# Designing a minibinder for a Dankookia rubra calcium-binding protein

The target is a calcium-binding protein from Dankookia rubra.

Target sequence: MQPAPNQPMGFCLGLIFRRTTMGSRTGSDAHDVIFGSAGADLLSGMGGNDMLFGGAGADTIISGTNIDVLIGGAGADTFIFQRGDGADLIADARIGIDHVLIIGVEQDEVSFHAGEDGTLQAWYGGTDGSAADHGTITLSGYTMNDVGAMRDLFIFG

Starting binder sequence: ERRRFEIPGYTLELEPVIYEAFLAYLATLESEEDRAAFDEAIVEFAEELEDGEEMEGIRVRRR

All structures and effects on binding described here come from computational prediction, not from experiments at the bench.

## Helix 2 and the loop at position 56

The first mutant has tyrosine in place of Glu48, in the binder's helix 2, and predicted affinity is about unchanged. Glutamate touches the target's Phe17 and Arg19, with a backbone hydrogen bond to the latter, while tyrosine keeps only Phe17. Elsewhere, binder Phe22 gains target Phe53, and binder Glu56 loses its side-by-side contact with Phe53 and Ala56. The starting design remains the incumbent, the best design so far.

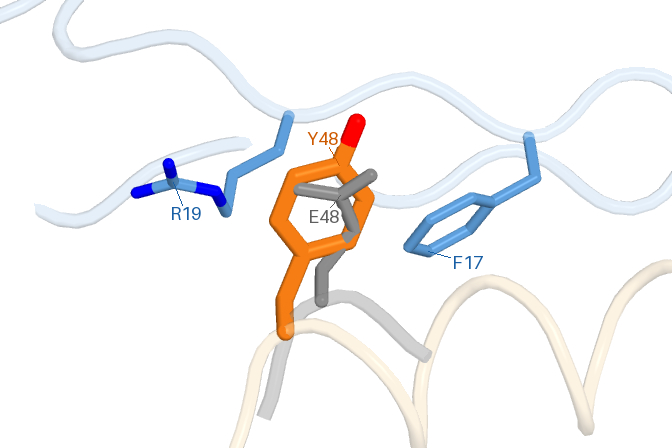
Tyrosine in place of Glu48 near target Phe17 and Arg19, with the old side chain gray, the new one orange and target residues blue. Throughout, dashed lines are the polar contacts of just the one model drawn; the text goes by what most predictions agree on, which may be fewer bonds.

Glutamine in place of Phe38, also in helix 2, is predicted to weaken binding. The phenylalanine rests on Val33 in a target strand, and the mutant cannot be placed reliably. A polar amide is probably a poor cover for that nonpolar side chain, and Phe38 stays.

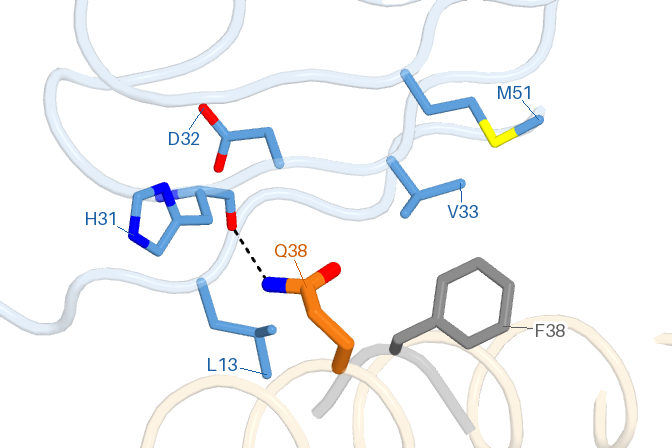
Glutamine in place of Phe38, with target His31, Val33 and Met51.

With aspartate in place of Glu56, in a binder loop, predicted affinity rises. Glutamate lies against the target's Phe53, Gly55 and Ala56 and hydrogen-bonds to the Ala56 backbone. Aspartate, one methylene shorter, only grazes Gly55 and Ala56, while binder Ile58 picks up target Phe35. The loop may settle better this way, but the thinner contacts at position 56 do not explain the gain. This mutant becomes the incumbent.

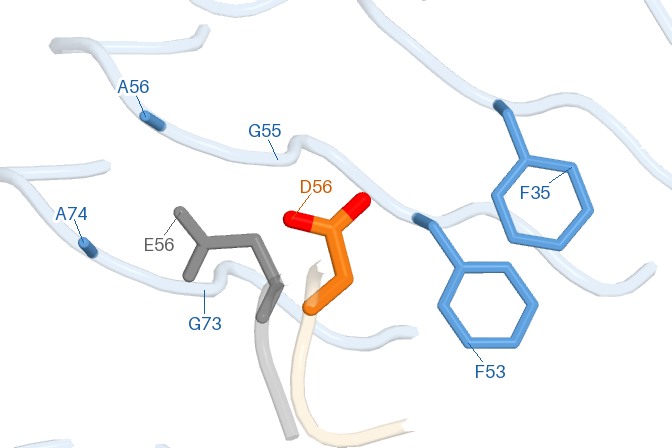
Aspartate in place of Glu56, with target Phe53, Gly55 and Ala56.

Leucine in place of Phe45, in helix 2, leaves predicted binding about where it was. Both side chains contact the target's Phe17 and Phe35, and binder Asp56 now reaches target Phe53. Hydrophobic bulk appears to be enough here, with or without a ring. The incumbent keeps Phe45.

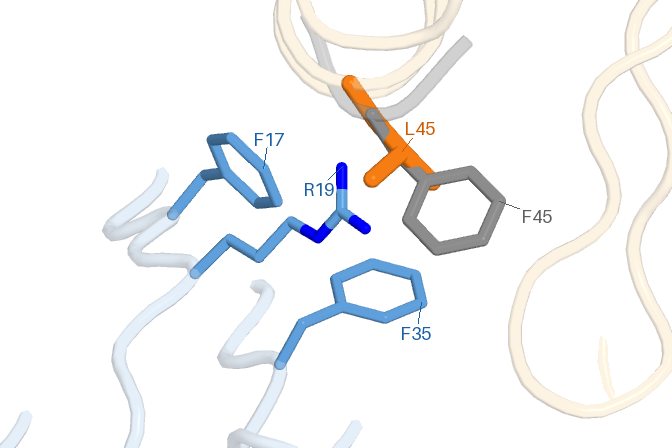
Leucine in place of Phe45, with target Phe17 and Phe35.

## Helix 1 and other positions around the interface

Glutamate in place of Ala21, in helix 1, is predicted to destabilize the complex severely. Alanine's methyl group sits against Ile71 in a target strand, and the mutant has no dependable binding arrangement. Both the added length and a charge beside a hydrophobic residue could be responsible. Ala21 is retained.

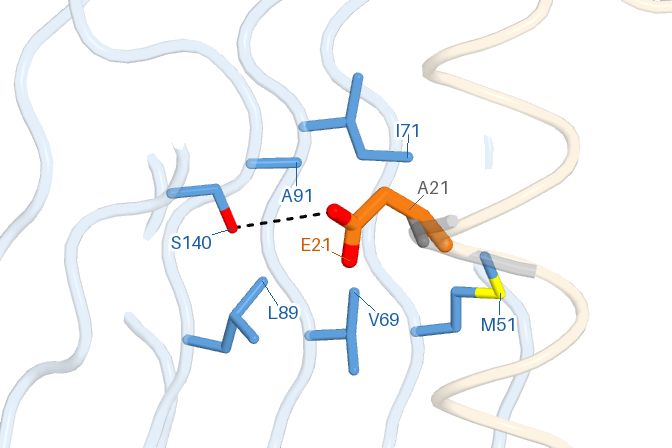
Glutamate in place of Ala21, with target Met51, Val69 and Ile71.

The mutant with tryptophan in place of Glu44, in helix 2, is expected to be a much weaker binder. Glu44 has no consistent target contact, yet with tryptophan the model cannot settle on a complex. No lost contact accounts for this, though the large indole might crowd the nearby target chain. The substitution is dropped.

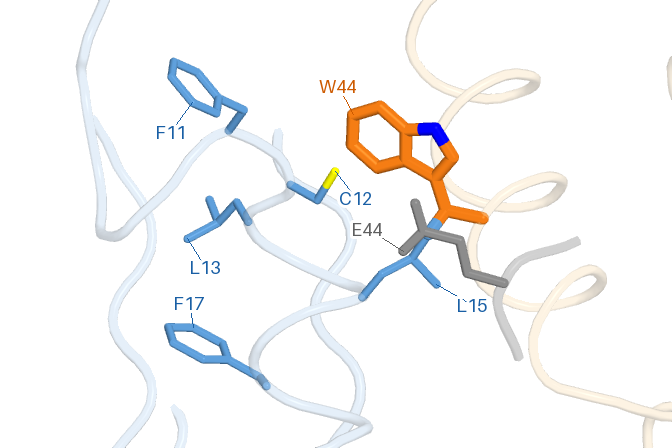
Tryptophan in place of Glu44, with target Leu13, Leu15 and Phe17.

When methionine stands in place of Asp56, predicted affinity falls. Where aspartate brushes the target's Gly55 and Ala56, methionine stretches across Phe35, Gly36, Ser37 and Gly55. Touching more of the target is no benefit in itself, and this glycine-rich edge, with its polar backbone, may suit a carboxylate better. Asp56 stays.

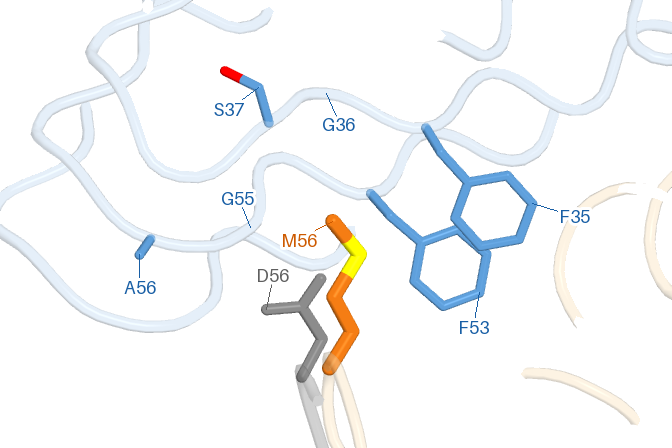
Methionine in place of Asp56, with target Phe35, Gly36, Ser37 and Gly55.

Isoleucine in place of Tyr25, in helix 1, is predicted to weaken binding greatly. The tyrosine spreads over the target's Val33, Asn49, Asp50, Met51 and Val69 and hydrogen-bonds to the Asn49 backbone. The mutant's position on the target is uncertain. Isoleucine is hydrophobic, but it lacks the reach, the flat ring and the hydroxyl, any of which may matter. Tyr25 is kept.

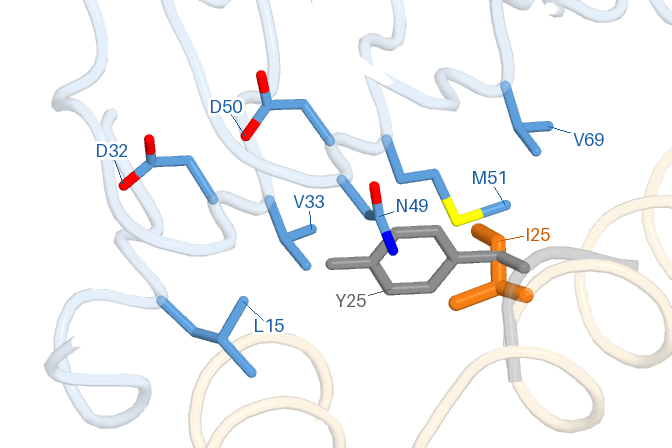
Isoleucine in place of Tyr25, laid onto the earlier design's pose, with target Val33, Asn49, Met51 and Val69.

Serine in place of Thr28, further along helix 1, lowers predicted affinity. Both residues touch the target's Asn49 and hydrogen-bond to it through their own backbone, but only threonine also reaches Ile67. Serine lacks threonine's methyl group, so losing that small hydrophobic contact is the likely cost. The incumbent holds on to Thr28.

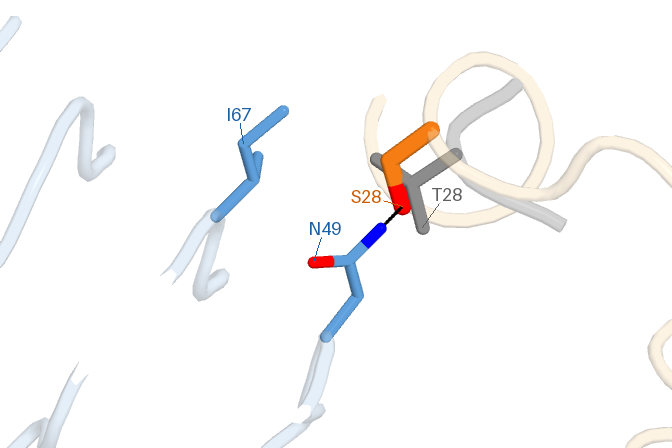
Serine in place of Thr28, with target Asn49 and Ile67.

With serine in place of Glu48, the predicted stability of the complex hardly moves. The contacts with target Phe17 and Arg19 give way to a hydrogen bond with Arg18, and binder Met55 also loses Arg19. The new polar interaction may offset what is lost, and the incumbent stands.

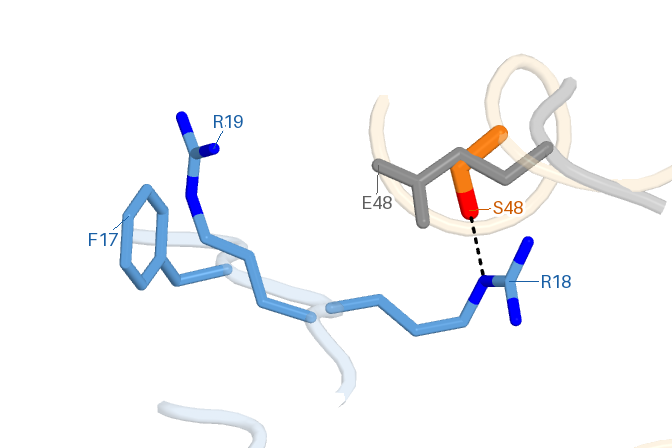
Serine in place of Glu48, with target Phe17, Arg18 and Arg19.

Methionine in place of Glu48 is predicted to destabilize the complex. It gives up target Phe17 and Arg19 and finds no lasting partner. Tyrosine and serine each have some hold on this stretch of the target, which suggests that the position tolerates varied chemistry as long as it stays engaged. Glu48 remains.

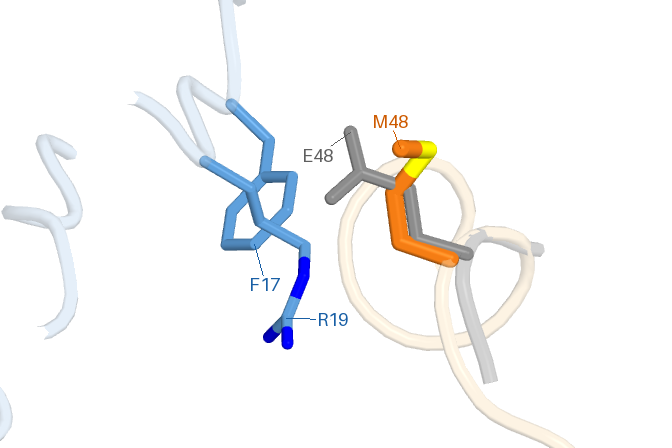
Methionine in place of Glu48, with target Phe17 and Arg19.

For arginine in place of Tyr25, predicted affinity falls sharply. No reliable complex emerges to replace tyrosine's broad contact and its hydrogen bond to the target's Asn49 backbone. Arginine has length and hydrogen-bond donors, but would bring a charge against Val33, Met51 and Val69. Taken with the isoleucine mutant, this suggests that the site needs tyrosine's combination of ring and polar tip. Tyr25 stays.

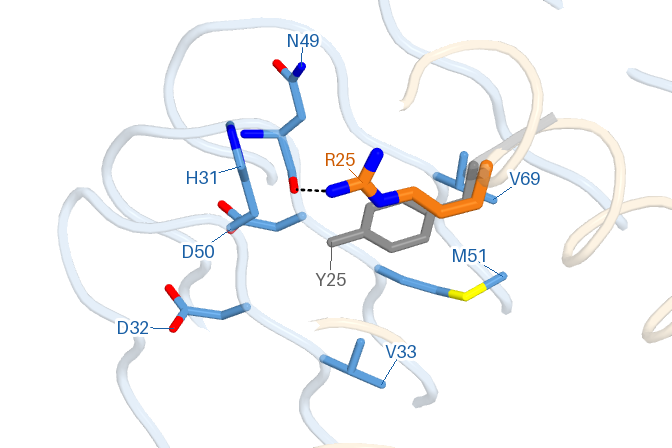
Arginine in place of Tyr25, with target Val33, Asn49, Asp50, Met51 and Val69.

## The helix positions facing target Val33 and Ile71

Lysine in place of Ala41, in helix 2, is predicted to strengthen binding greatly. Both residues contact target Val33, and binder Ile58 loses its contact with target Phe35. Lysine's methylenes could cover the valine more fully while its amino group stays in water, but no new partner appears, so the contacts leave the size of the gain unexplained. This mutant is the new incumbent, carrying Lys41 and Asp56.

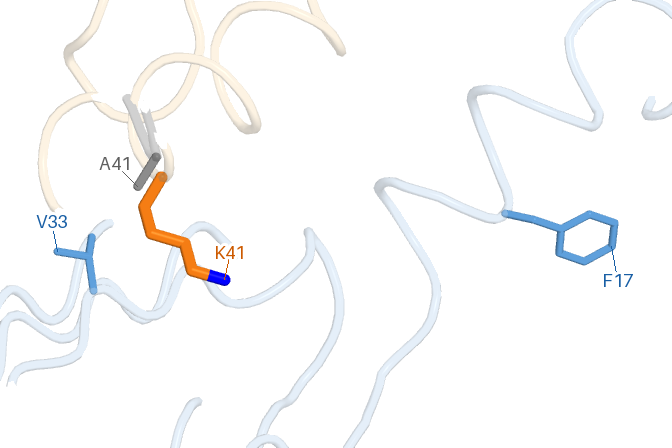
Lysine in place of Ala41, with target Phe17 and Val33.

Isoleucine in place of Ala21 gives what is expected to be a far weaker binder. Alanine's contact with target Ile71 might seem to invite a larger hydrophobic group, but the mutant cannot be docked with confidence. Since isoleucine is uncharged, lack of room becomes the likelier explanation. It is not carried forward.

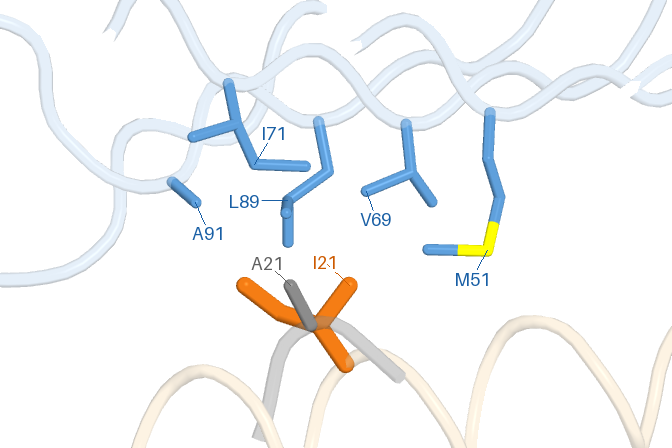
Isoleucine in place of Ala21, with target Met51, Val69 and Ile71.

With tyrosine in place of Ala21, predicted affinity drops steeply. Again there is no trustworthy arrangement from which to read new contacts. A ring where only a methyl group meets target Ile71 would plausibly push helix 1 off the strands, and the incumbent is unchanged.

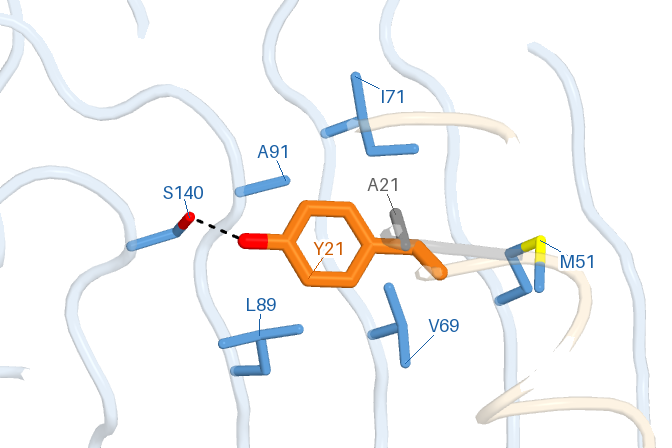
Tyrosine in place of Ala21, with target Val69, Ile71, Leu89 and Ala91.

Aspartate in place of Ala21 is predicted to destabilize the complex markedly. It still touches target Ile71, but binder Val17 loses target Ala91 and binder Ile18 loses Ile71, as though that end of helix 1 were lifted away. Every replacement tried here is larger than alanine, so crowding fits them all, with charge a possible extra burden for the acids. Ala21 stays.

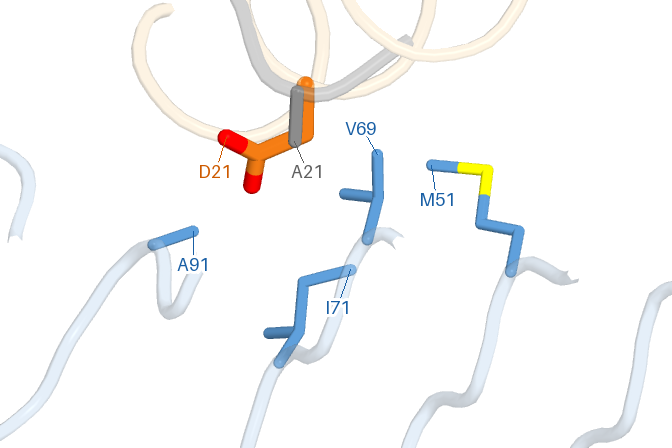
Aspartate in place of Ala21, with target Met51, Ile71 and Ala91.

## Strand 3 and the adjoining loop

Tyrosine in place of Met55, in the binder's strand 3, is predicted to stabilize the complex. Methionine touches target Arg19, whereas tyrosine lies among Phe17, Phe35, Gly36, Phe53 and Gly55 and hydrogen-bonds to the Gly36 backbone. Binder Phe45 and Glu48 gain contact with Phe17, and binder Glu53 forms a salt bridge with Arg18, although binder Ile18 and Phe22 lose Ile71 and Phe53, respectively. The gain probably comes from a ring joining the target's aromatic cluster while its hydroxyl finds a backbone partner. This mutant takes over as the incumbent.

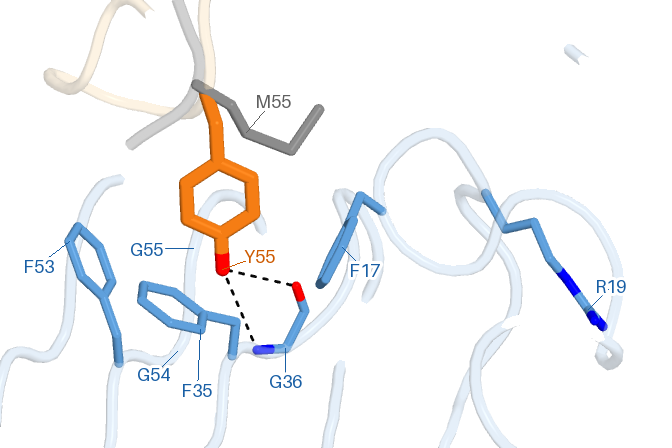
Tyrosine in place of Met55, with target Phe17, Phe35, Gly36, Phe53 and Gly55.

Alanine in place of Glu53, in the same strand, makes little difference to predicted affinity. The salt bridge to target Arg18 disappears with nothing to replace it, and binder Phe45, Glu48 and Tyr55 lose target Phe17. These contacts with the target's short helix seem to contribute little, as is often true of salt bridges open to water. The incumbent keeps Glu53.

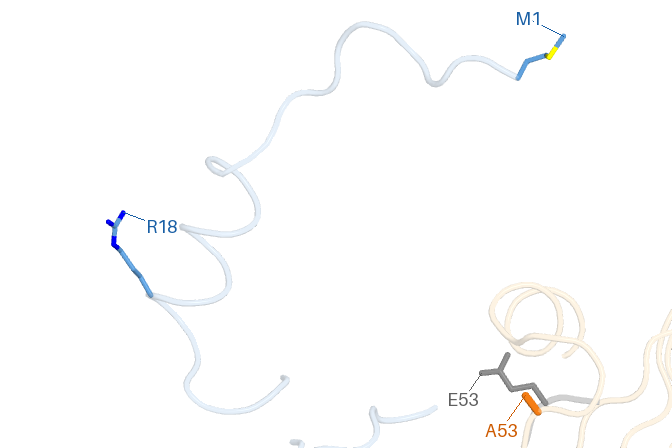
Alanine in place of Glu53, with target Met1 and Arg18.

Glutamate in place of Asp56 is expected to bind about as well as the incumbent. By now aspartate contacts the target's Phe53, Gly55 and Gly73 and hydrogen-bonds to the backbones of Ala56 and Ala74. Glutamate touches Phe53, Gly55 and Ala56 without those bonds, and binder Tyr55 loses target Gly55. Aspartate's earlier advantage therefore seems to depend on the surrounding sequence. Asp56 is retained.

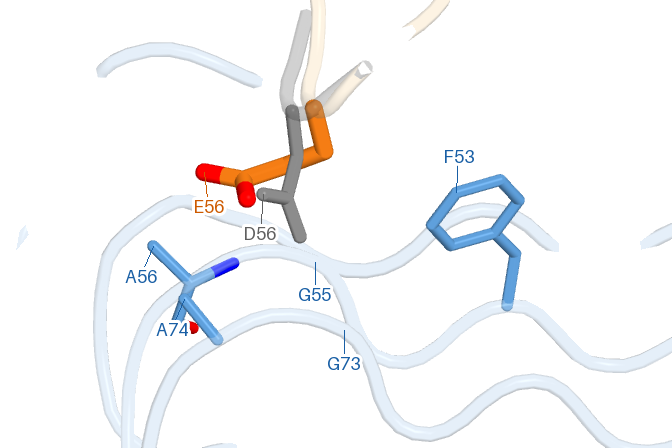
Glutamate in place of Asp56, with target Phe53, Gly55, Ala56, Gly73 and Ala74.

## What this target wants from a binder

The best design overall has lysine in place of Ala41, tyrosine in place of Met55 and aspartate in place of Glu56. It is expected to be a much stronger binder than the starting design, and its interface is modelled with confidence.

Final binder sequence: ERRRFEIPGYTLELEPVIYEAFLAYLATLESEEDRAAFDEKIVEFAEELEDGEEYDGIRVRRR

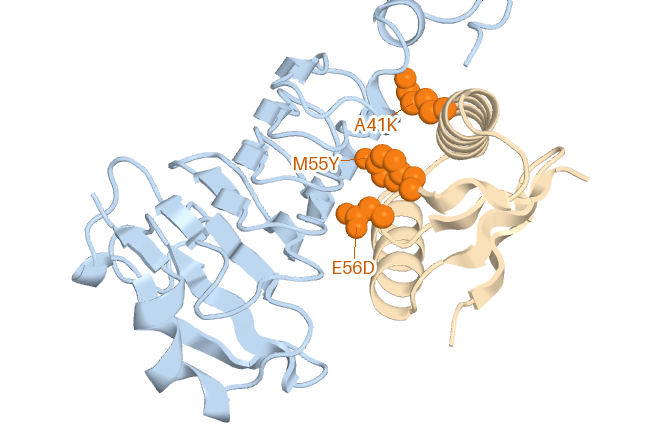
The whole final complex, with the target pale blue, the binder pale orange and the side chains that differ from the start as orange spheres.

The predictions favor a binder that covers the hydrophobic face of the target's strands and hydrogen-bonds to the backbone of the adjoining loops. On binder helix 1, that means a residue as small as alanine at position 21 against target Ile71, tyrosine at 25 over Val33, Met51 and Val69 and bonded to Asn49, and threonine at 28 to reach Ile67.

On helix 2, they favor phenylalanine at 38 and lysine at 41, both against target Val33, and a hydrophobic residue at 45, where leucine and phenylalanine do about equally well. Beyond the helices, they favor tyrosine at 55 beside target Phe35 and Phe53, bonded to the Gly36 backbone, and an acidic residue at 56. Position 48 accepts glutamate, tyrosine or serine, and the salt bridge from position 53 appears dispensable.

The changes to avoid, on these predictions, are added bulk at 21, replacing Tyr25 with an aliphatic or charged residue, trimming Thr28 to serine, a polar amide at 38, tryptophan at 44, and methionine at 48 or 56.